# Nanobody edits at the surface of a PemK/MazF family toxin

The target is a PemK/MazF family toxin from a type II toxin-antitoxin system of Pediococcus pentosaceus, and the binder is a 125-residue nanobody. All structures, and every gain, loss or lack of change in binding, are computed estimates rather than measurements.

Target sequence: MAEIKRGDIYYVRLKKTGNHIQEGVRPCLVIQNDKGNEHSPNTIVAPITTAIKNKLATHVRIPYGRAIRGTILCEAVVTISKNSILKNRKSDHLSEETMSKVDEALKISVGL

Starting nanobody: QVQLVESGGGVVQPGRSLRLSCAASGSTSGIDIMGWYRQAPGKQRELVASIEVKDGDTNYADSVKGRFTISRDNSKNTMYLQMNSLKPEDTAVYYCYALVSRDDDDDDDYLVEYWGQGTQVTVSS

Folding the sequences together gives this model.
Amino acid sequence: MAEIKRGDIYYVRLKKTGNHIQEGVRPCLVIQNDKGNEHSPNTIVAPITTAIKNKLATHVRIPYGRAIRGTILCEAVVTISKNSILKNRKSDHLSEETMSKVDEALKISVGL
Amino acid sequence: QVQLVESGGGVVQPGRSLRLSCAASGSTSGIDIMGWYRQAPGKQRELVASIEVKDGDTNYADSVKGRFTISRDNSKNTMYLQMNSLKPEDTAVYYCYALVSRDDDDDDDYLVEYWGQGTQVTVSS
Repeated sequence: MAEIKRGDIYYVRLKKTGNHIQEGVRPCLVIQNDKGNEHSPNTIVAPITTAIKNKLATHVRIPYGRAIRGTILCEAVVTISKNSILKNRKSDHLSEETMSKVDEALKISVGL
Repeated sequence: QVQLVESGGGVVQPGRSLRLSCAASGSTSGIDIMGWYRQAPGKQRELVASIEVKDGDTNYADSVKGRFTISRDNSKNTMYLQMNSLKPEDTAVYYCYALVSRDDDDDDDYLVEYWGQGTQVTVSS
């Protein structure tokens, strides 16, 4: 399997956590540092949605013209097994400019 | 909802061929990807091959490249896996797989996986 890197977007099998009603496959942004990505069977992701009702300071919109459309939800980060990443669907990788905005949204999410 | 029905499994000698078929029925207009997974005893289910419905792009596991070919008949909603030069390590239950957009929810953000019941392929001398 190709090495997973911070800034990659993959489709991920998200399992029910807590009282979620449905399991689903969603695009997710990898936010775990690359040392962790290299050495752990798990990674940390932020889900991506096209269904934004109320914008938050923790939301980062994916720039126009990418293969994946939507808004990154930096308040909804989750740890997943790398085995939950779909290998059969095209991925994307965000620019350093967009990842800088993600970094700021993550700081807000965790109170930094 | 999508229903997937596999056929074509069986017992064959090494070096021979099999062709698996998967017929999709139900709400098939939302199918994004179709594919085949396999699971050998004591192992995790692994992707074998997939095809994107929109673009026709294919993906193969390294272990089957050059031997297996995935194809699709749009007019019949049927997908095929041609398995040539079969080896004992190809022995597994093969599952048809579909990744489908949900049409009846205002939230279009997620996809649903559907699986067939599986068909046994055994390669043994």

Numbering is sequential along each chain, not by an antibody scheme. The site spans target strands bearing Y11, R13, V25 and R26, and neighboring loops, one of which carries R89. The nanobody meets the strands mainly through CDR3 and reaches R89 through CDR1. Each trial edits the baseline, the best design so far.

## CDR3 and the surrounding contacts

Trial 1 makes Y97I, D105G and L111V in CDR3. L111 packs against target Y11 and shares a backbone hydrogen bond with target V25, while Y97 grazes target R13 and L86, and D105 has no steady contact. The variant is predicted to bind far worse and has no reliable pose. The shorter valine may fit poorly against Y11, but the loss of Y97 could matter as much.

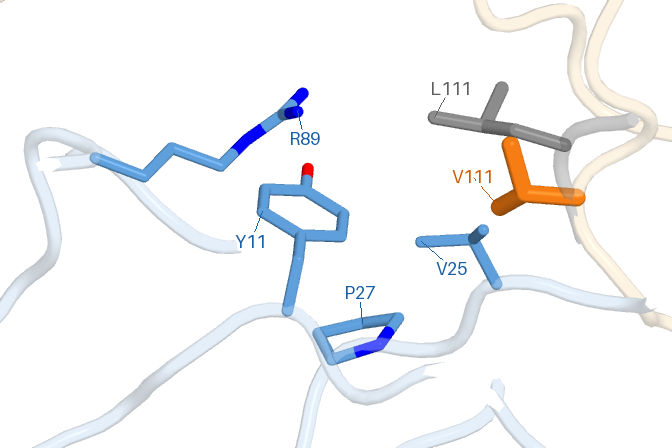
L111V beside target Y11, V25, P27 and R89, with the old side chain gray, the new one orange and target residues blue. In every panel, a dashed line is a polar contact in that particular model; the description keeps to bonds found in a majority of the models.

Trial 2 combines L99I, D107A and D109S. L99 rests on target V25, D107 forms a salt bridge with target R26, and D109 lightly touches the target near P27 and T50. These edits are predicted to weaken binding greatly, and the model cannot place the nanobody with confidence. Alanine cannot pair with arginine, which is one plausible cause.

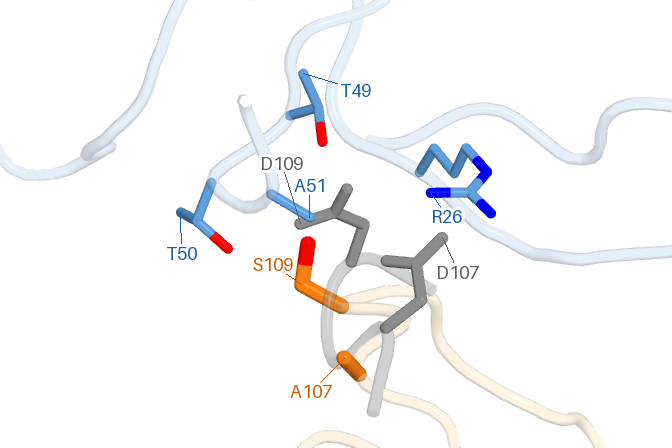
D109S and D107A near target R26, T49, T50 and A51, with the variant laid onto the earlier design's pose.

Trial 3 tests D108P, at a CDR3 position with no steady target contact. The edit is expected to help, and it enters the baseline. Proline packs against target A51. Binder Y37 moves its hydrogen bond from target R13 to N88, which also gains hydrogen bonds from binder S50 and Y97. Proline restricts the backbone and removes a charge from a run of aspartates, so it may settle the loop into a better fit.

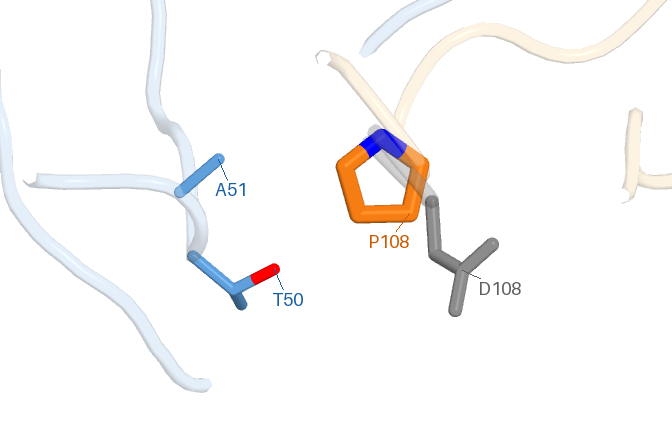
D108P beside target T50 and A51.

Trial 4 makes S50Q in CDR2, with D106Y and E113P in CDR3. S50 hydrogen-bonds to the backbone of target N88, D106 brushes target A51, and E113 packs on target R13 and V25 while forming a salt bridge with R13. The result is predicted to bind much worse, with no dependable pose. Proline removes the charge pair and may distort the backbone near binder L111, and glutamine may crowd target N88.

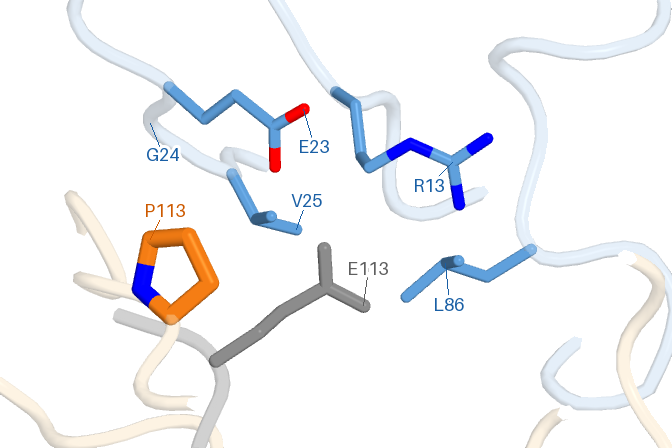
E113P near target R13, E23, G24, V25 and L86.

Trial 5 tests Y97L alone, replacing a tyrosine that now hydrogen-bonds to target N88. It is expected to hurt badly, and no convincing pose remains. Leucine lacks both the hydroxyl and the ring. Since the hydrogen bond is absent in the starting design, the tyrosine may also matter by supporting the base of CDR3.

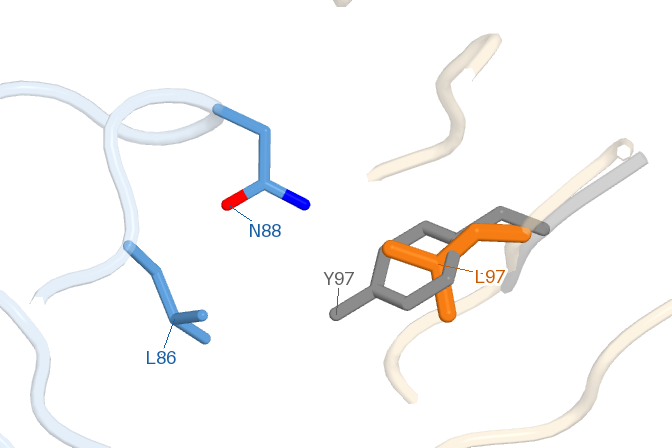
Y97L near target L86 and N88.

Trial 6 combines T28I, E52S and D109L, one in each CDR. T28 has no steady contact, E52 skims target R89 and K90, and D109 now hydrogen-bonds to target T49 and T50. Predicted binding is about the same, so the baseline stands. L109 packs on target P27, I48, T49 and T50, while I28 and S52 make no lasting contact. Binder D107 gains a hydrogen bond to target T49, but those from binder Y37, S50 and Y97 to target N88 disappear. The gains and losses may cancel.

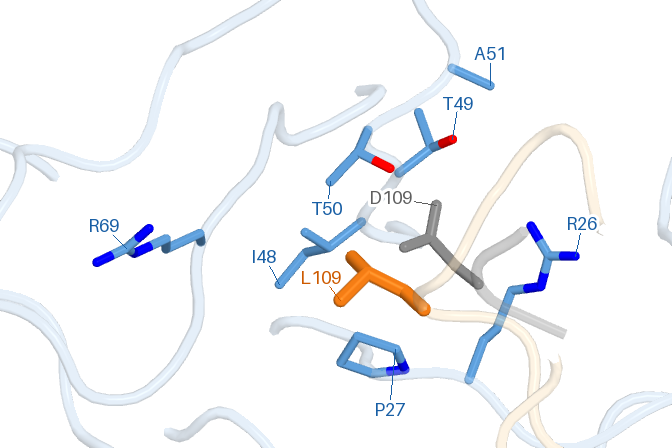
D109L among target P27, I48, T49, T50 and their neighbors.

## The K87–K90 loop and the R26 region

Trial 7 tests N59Q in CDR2, where the asparagine hydrogen-bonds to the backbone of target K87. The variant is predicted to bind worse. Q59 packs on target N88 instead, and binder L99 gains contact with target L86. In this baseline, the longer amide apparently gives up a well-placed hydrogen bond for too little packing.

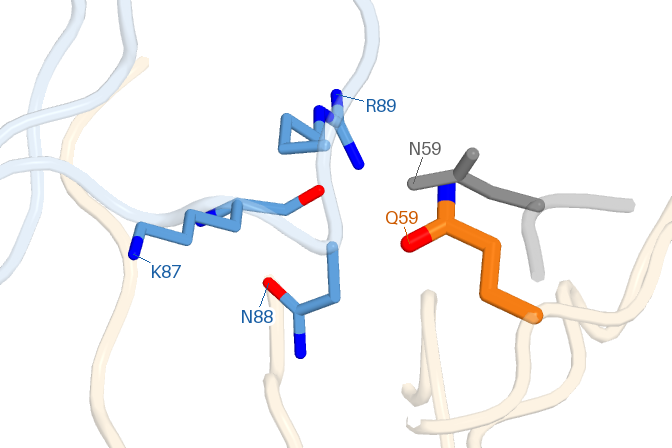
N59Q beside target K87, N88 and R89.

Trial 8 makes I33L in CDR1, with D109L and Y110L in CDR3. I33 packs on target N88 and R89, D109 hydrogen-bonds to target T49 and T50, and Y110 lies against target G24 and R26. The set is predicted to strengthen binding, and all three edits carry forward. L33 keeps the R89 contact, L109 again covers P27 through its side chain along with I48, T49 and T50, and L110 adds target Q22. Binder E52 gains a salt bridge with target R89, although Y37 and S50 lose their hydrogen bonds to target N88. Burying the nonpolar P27 and I48 may contribute, but D109L brings no net gain in trial 6 and is never tested alone.

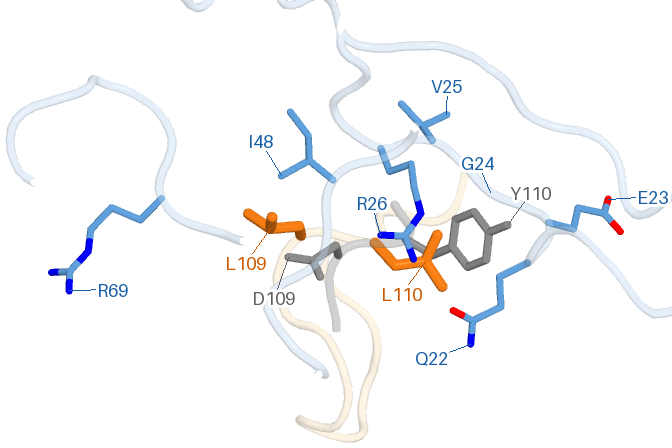
D109L and Y110L near target Q22, G24, R26, I48 and R69.

Trial 9 tests T28V, at a CDR1 position with no steady target contact. Predicted binding is essentially unchanged. Valine also stays clear of the target, so replacing the hydroxyl with a methyl probably has little bearing on the interface.

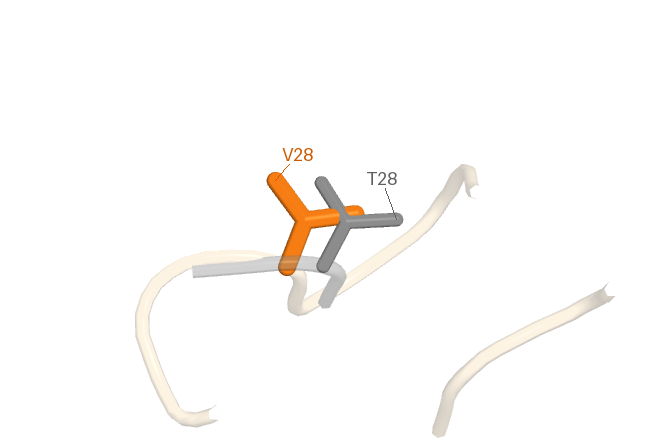
T28V, with no target residue close enough to be drawn.

Trial 10 combines Y97F, L99D and L111F. Y97 once more only grazes target R13 and L86, L99 packs on target V25, and L111 contacts both target V25 and Y11. The combination is expected to hurt severely and yields no trustworthy pose. Aspartate puts a charge against a nonpolar valine, and phenylalanine may not fit the space that L111 fills. The missing hydroxyl at position 97 could also contribute.

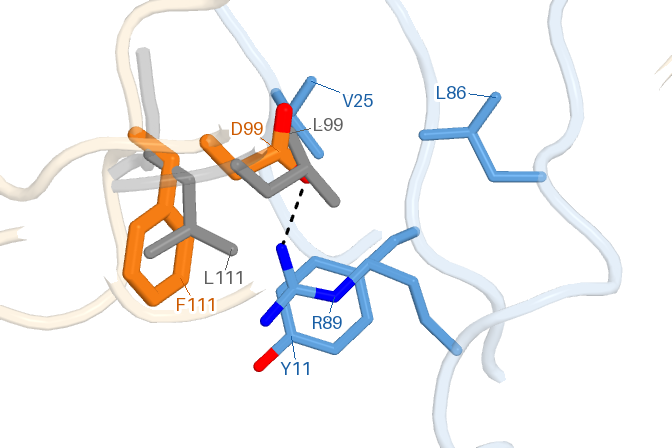
L111F and L99D near target Y11, V25, L86 and R89.

Trial 11 tests S101G, at a CDR3 residue that makes no lasting contact. The variant is predicted to bind about as well as the baseline and is not kept. Glycine makes no contact either, and any added flexibility seems to cost little.

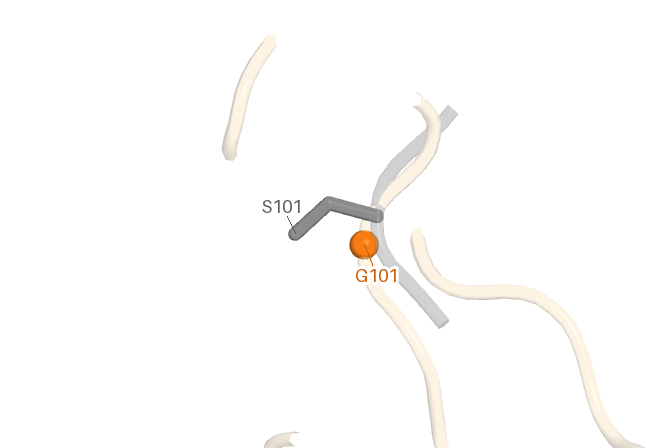
S101G, with no target residue near enough to be drawn.

Trial 12 makes N59Q, L110D and V112L. N59 now packs on target N88 without its earlier hydrogen bond, L110 touches target Q22, G24 and R26, and V112 has no steady contact. This design is predicted to bind far better and becomes the baseline. D110 forms a salt bridge with target R26, Q59 extends along target N88, R89 and K90, and L112 brushes target E23. Binder Y37 and S50 regain their hydrogen bonds to target N88. The new charge pair is a likely contributor, though no edit is isolated. Unlike in trial 7, N59Q has no K87 hydrogen bond to sacrifice, which may explain why it fits here.

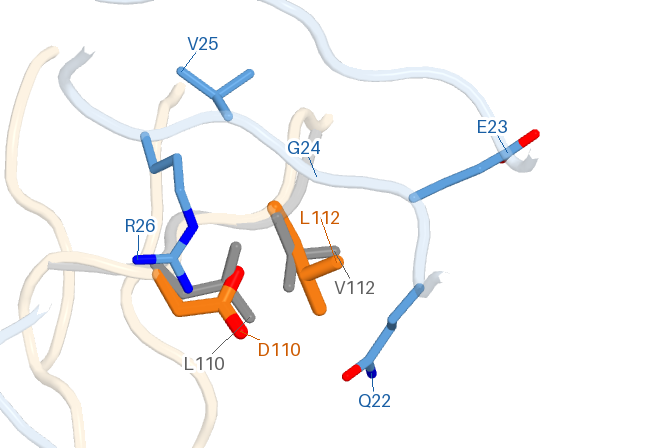
L110D and V112L along target Q22, E23, G24, V25 and R26.

## CDR1, CDR2 and the region around R89

Trial 13 combines T28V and G30N in CDR1 with V100A in CDR3. None of the original residues has a steady target contact. No real change in binding is predicted, and the baseline is retained. The replacements also stay off the target, which probably accounts for the tolerance.

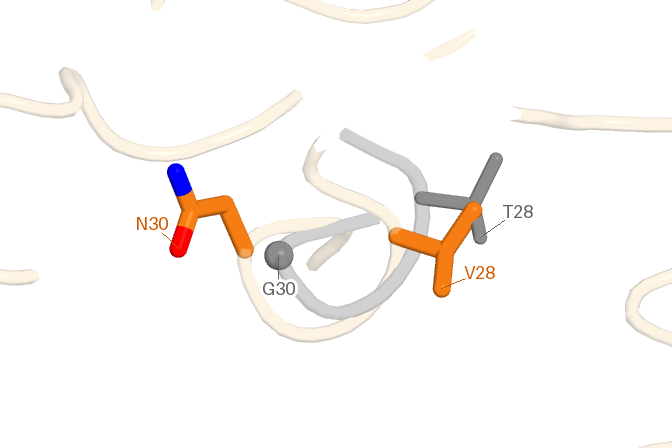
T28V and G30N, with no target residue within drawing range.

Trial 14 makes L33F, S50G and R102I. L33 packs on target N88 and R89, S50 packs on N88 and hydrogen-bonds to its backbone, and R102 only skims target G24. The edits are predicted to weaken binding sharply. F33 retains only R89, while G50 and I102 have no steady contact. Binder Y37 switches from target N88 to R13. A poorer hold on N88 is a likely cause, despite a new hydrogen bond to it from the backbone of binder L47.

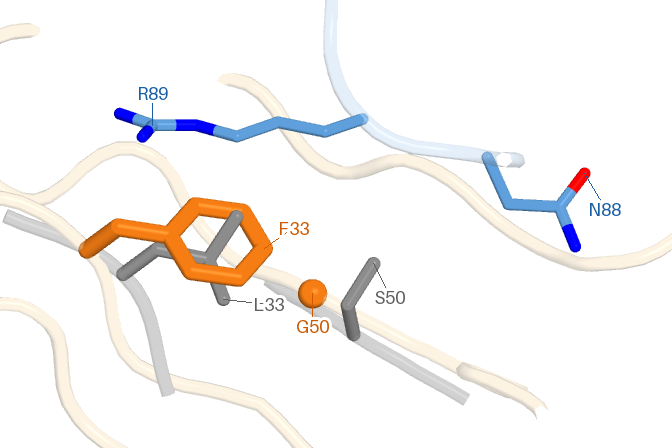
L33F and S50G beside target N88 and R89.

Trial 15 combines G30N, D57E and S101G, all at positions without steady contacts. The expected effect is neutral, and the edits are not kept. Only E57, in CDR2, reaches the target, lightly touching K90. The charges are complementary, but the contact is probably too marginal to count.

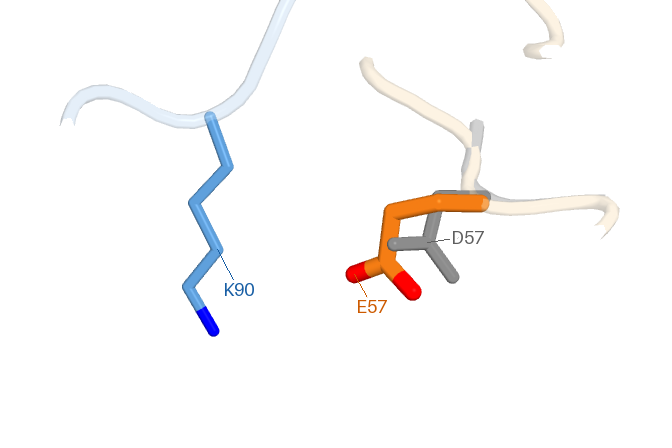
D57E near target K90.

Trial 16 makes D32R, E52Y and L112A. D32 in CDR1 forms a salt bridge with target R89, while E52 and L112 just touch target R89 and E23, respectively. The variant is predicted to bind far worse. Y52 packs on R89, but R32 and A112 make no steady contact. Binder L33 loses target R89, and binder S50 loses target N88. Replacing an acid with a positive residue beside an arginine probably disrupts this side of the interface.

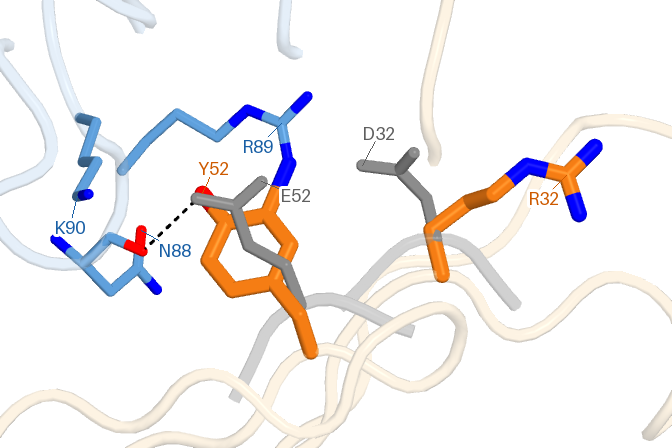
E52Y and D32R near target N88, R89 and K90.

Trial 17 combines D32P, E52F and Q59N. D32 pairs with target R89, E52 grazes it, and Q59 lies along target N88 to K90. Together they are expected to hurt considerably. P32 merely brushes target Y11, F52 packs on target Y11 and R89, and N59 hydrogen-bonds to the backbone of target K87 and N88. Binder D55 and D57 form new salt bridges with R89, while binder L33 loses R89 and binder Y37 loses its N88 hydrogen bond. The new contacts apparently do not replace the arrangement around D32, although the contacts alone do not explain so large a drop.

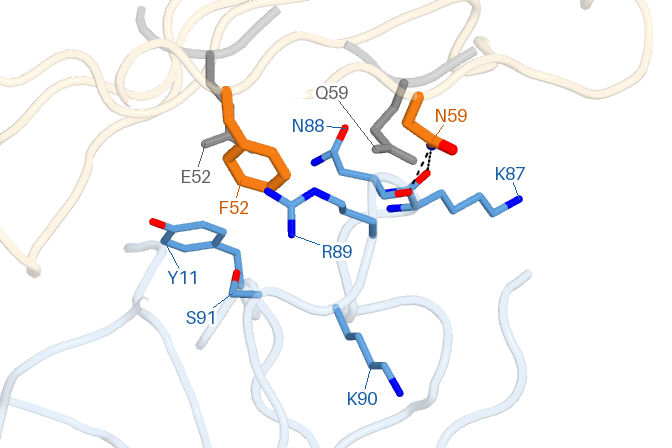
Q59N and E52F near target Y11, K87, N88, R89 and K90.

Trial 18 makes D32P, D106P and D110N. D32 and D110 form salt bridges with target R89 and R26, respectively, and D106 lightly touches target T50. A large loss of binding is predicted. P32 only grazes R89, P106 has no steady contact, and N110 packs on R26 without a charge to pair with it. Binder Q59 also loses target R89 and K90. Removing salt bridges on both sides of the site is the likely cause.

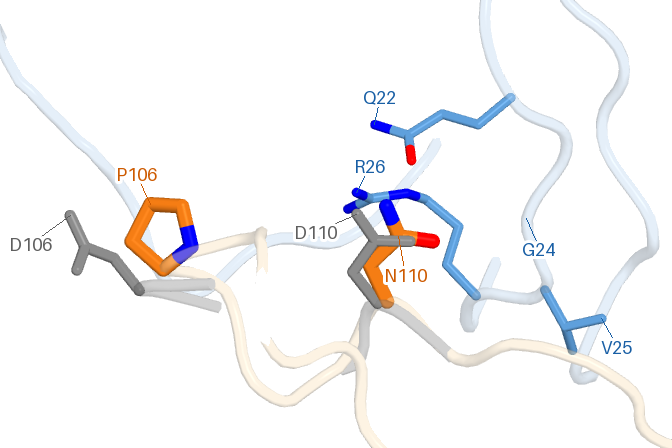
D110N and D106P near target Q22, G24, V25 and R26.

## The resulting interface

The best design is that of trial 12, which differs from the start by I33L, N59Q, D108P, D109L, Y110D and V112L. It is predicted to bind far better than the starting nanobody, and its modelled interface is confident.

Final nanobody: QVQLVESGGGVVQPGRSLRLSCAASGSTSGIDLMGWYRQAPGKQRELVASIEVKDGDTQYADSVKGRFTISRDNSKNTMYLQMNSLKPEDTAVYYCYALVSRDDDDDPLDLLEYWGQGTQVTVSS

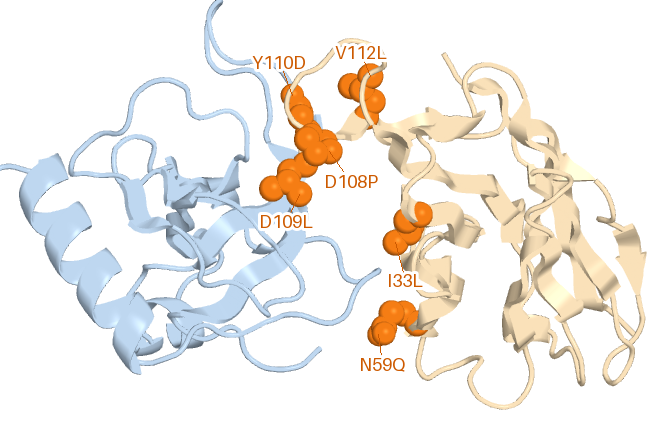
The whole final complex, with the target pale blue, the binder pale orange and side chains that differ from the start as orange spheres.

The predictions favor a binder that meets the target's arginines with acids: D32 for R89, D107 and D110 for R26, and E113 for R13. Between these charge pairs they favor leucines, with binder L99 and L111 on target V25, L111 also on target Y11, and L109 on target P27 and I48. Binder L111 adds a backbone hydrogen bond to target V25, and proline suits binder position 108.

Around target N88, the favored design has hydrogen bonds from binder Y37 and a small polar S50, with packing from L33, L47 and Q59. The value of glutamine at 59 depends on the rest of the design. Binder positions 28, 30, 57, 100 and 101 tolerate the edits tried but offer no predicted gain.

The predictions argue against replacing binder Y97, removing the acids that pair with target arginines, changing the shape or polarity of L99 and L111, or enlarging or removing the S50 side chain. Of these cautions, only the one on Y97 rests on an edit tested alone, and the others are inferred from combinations.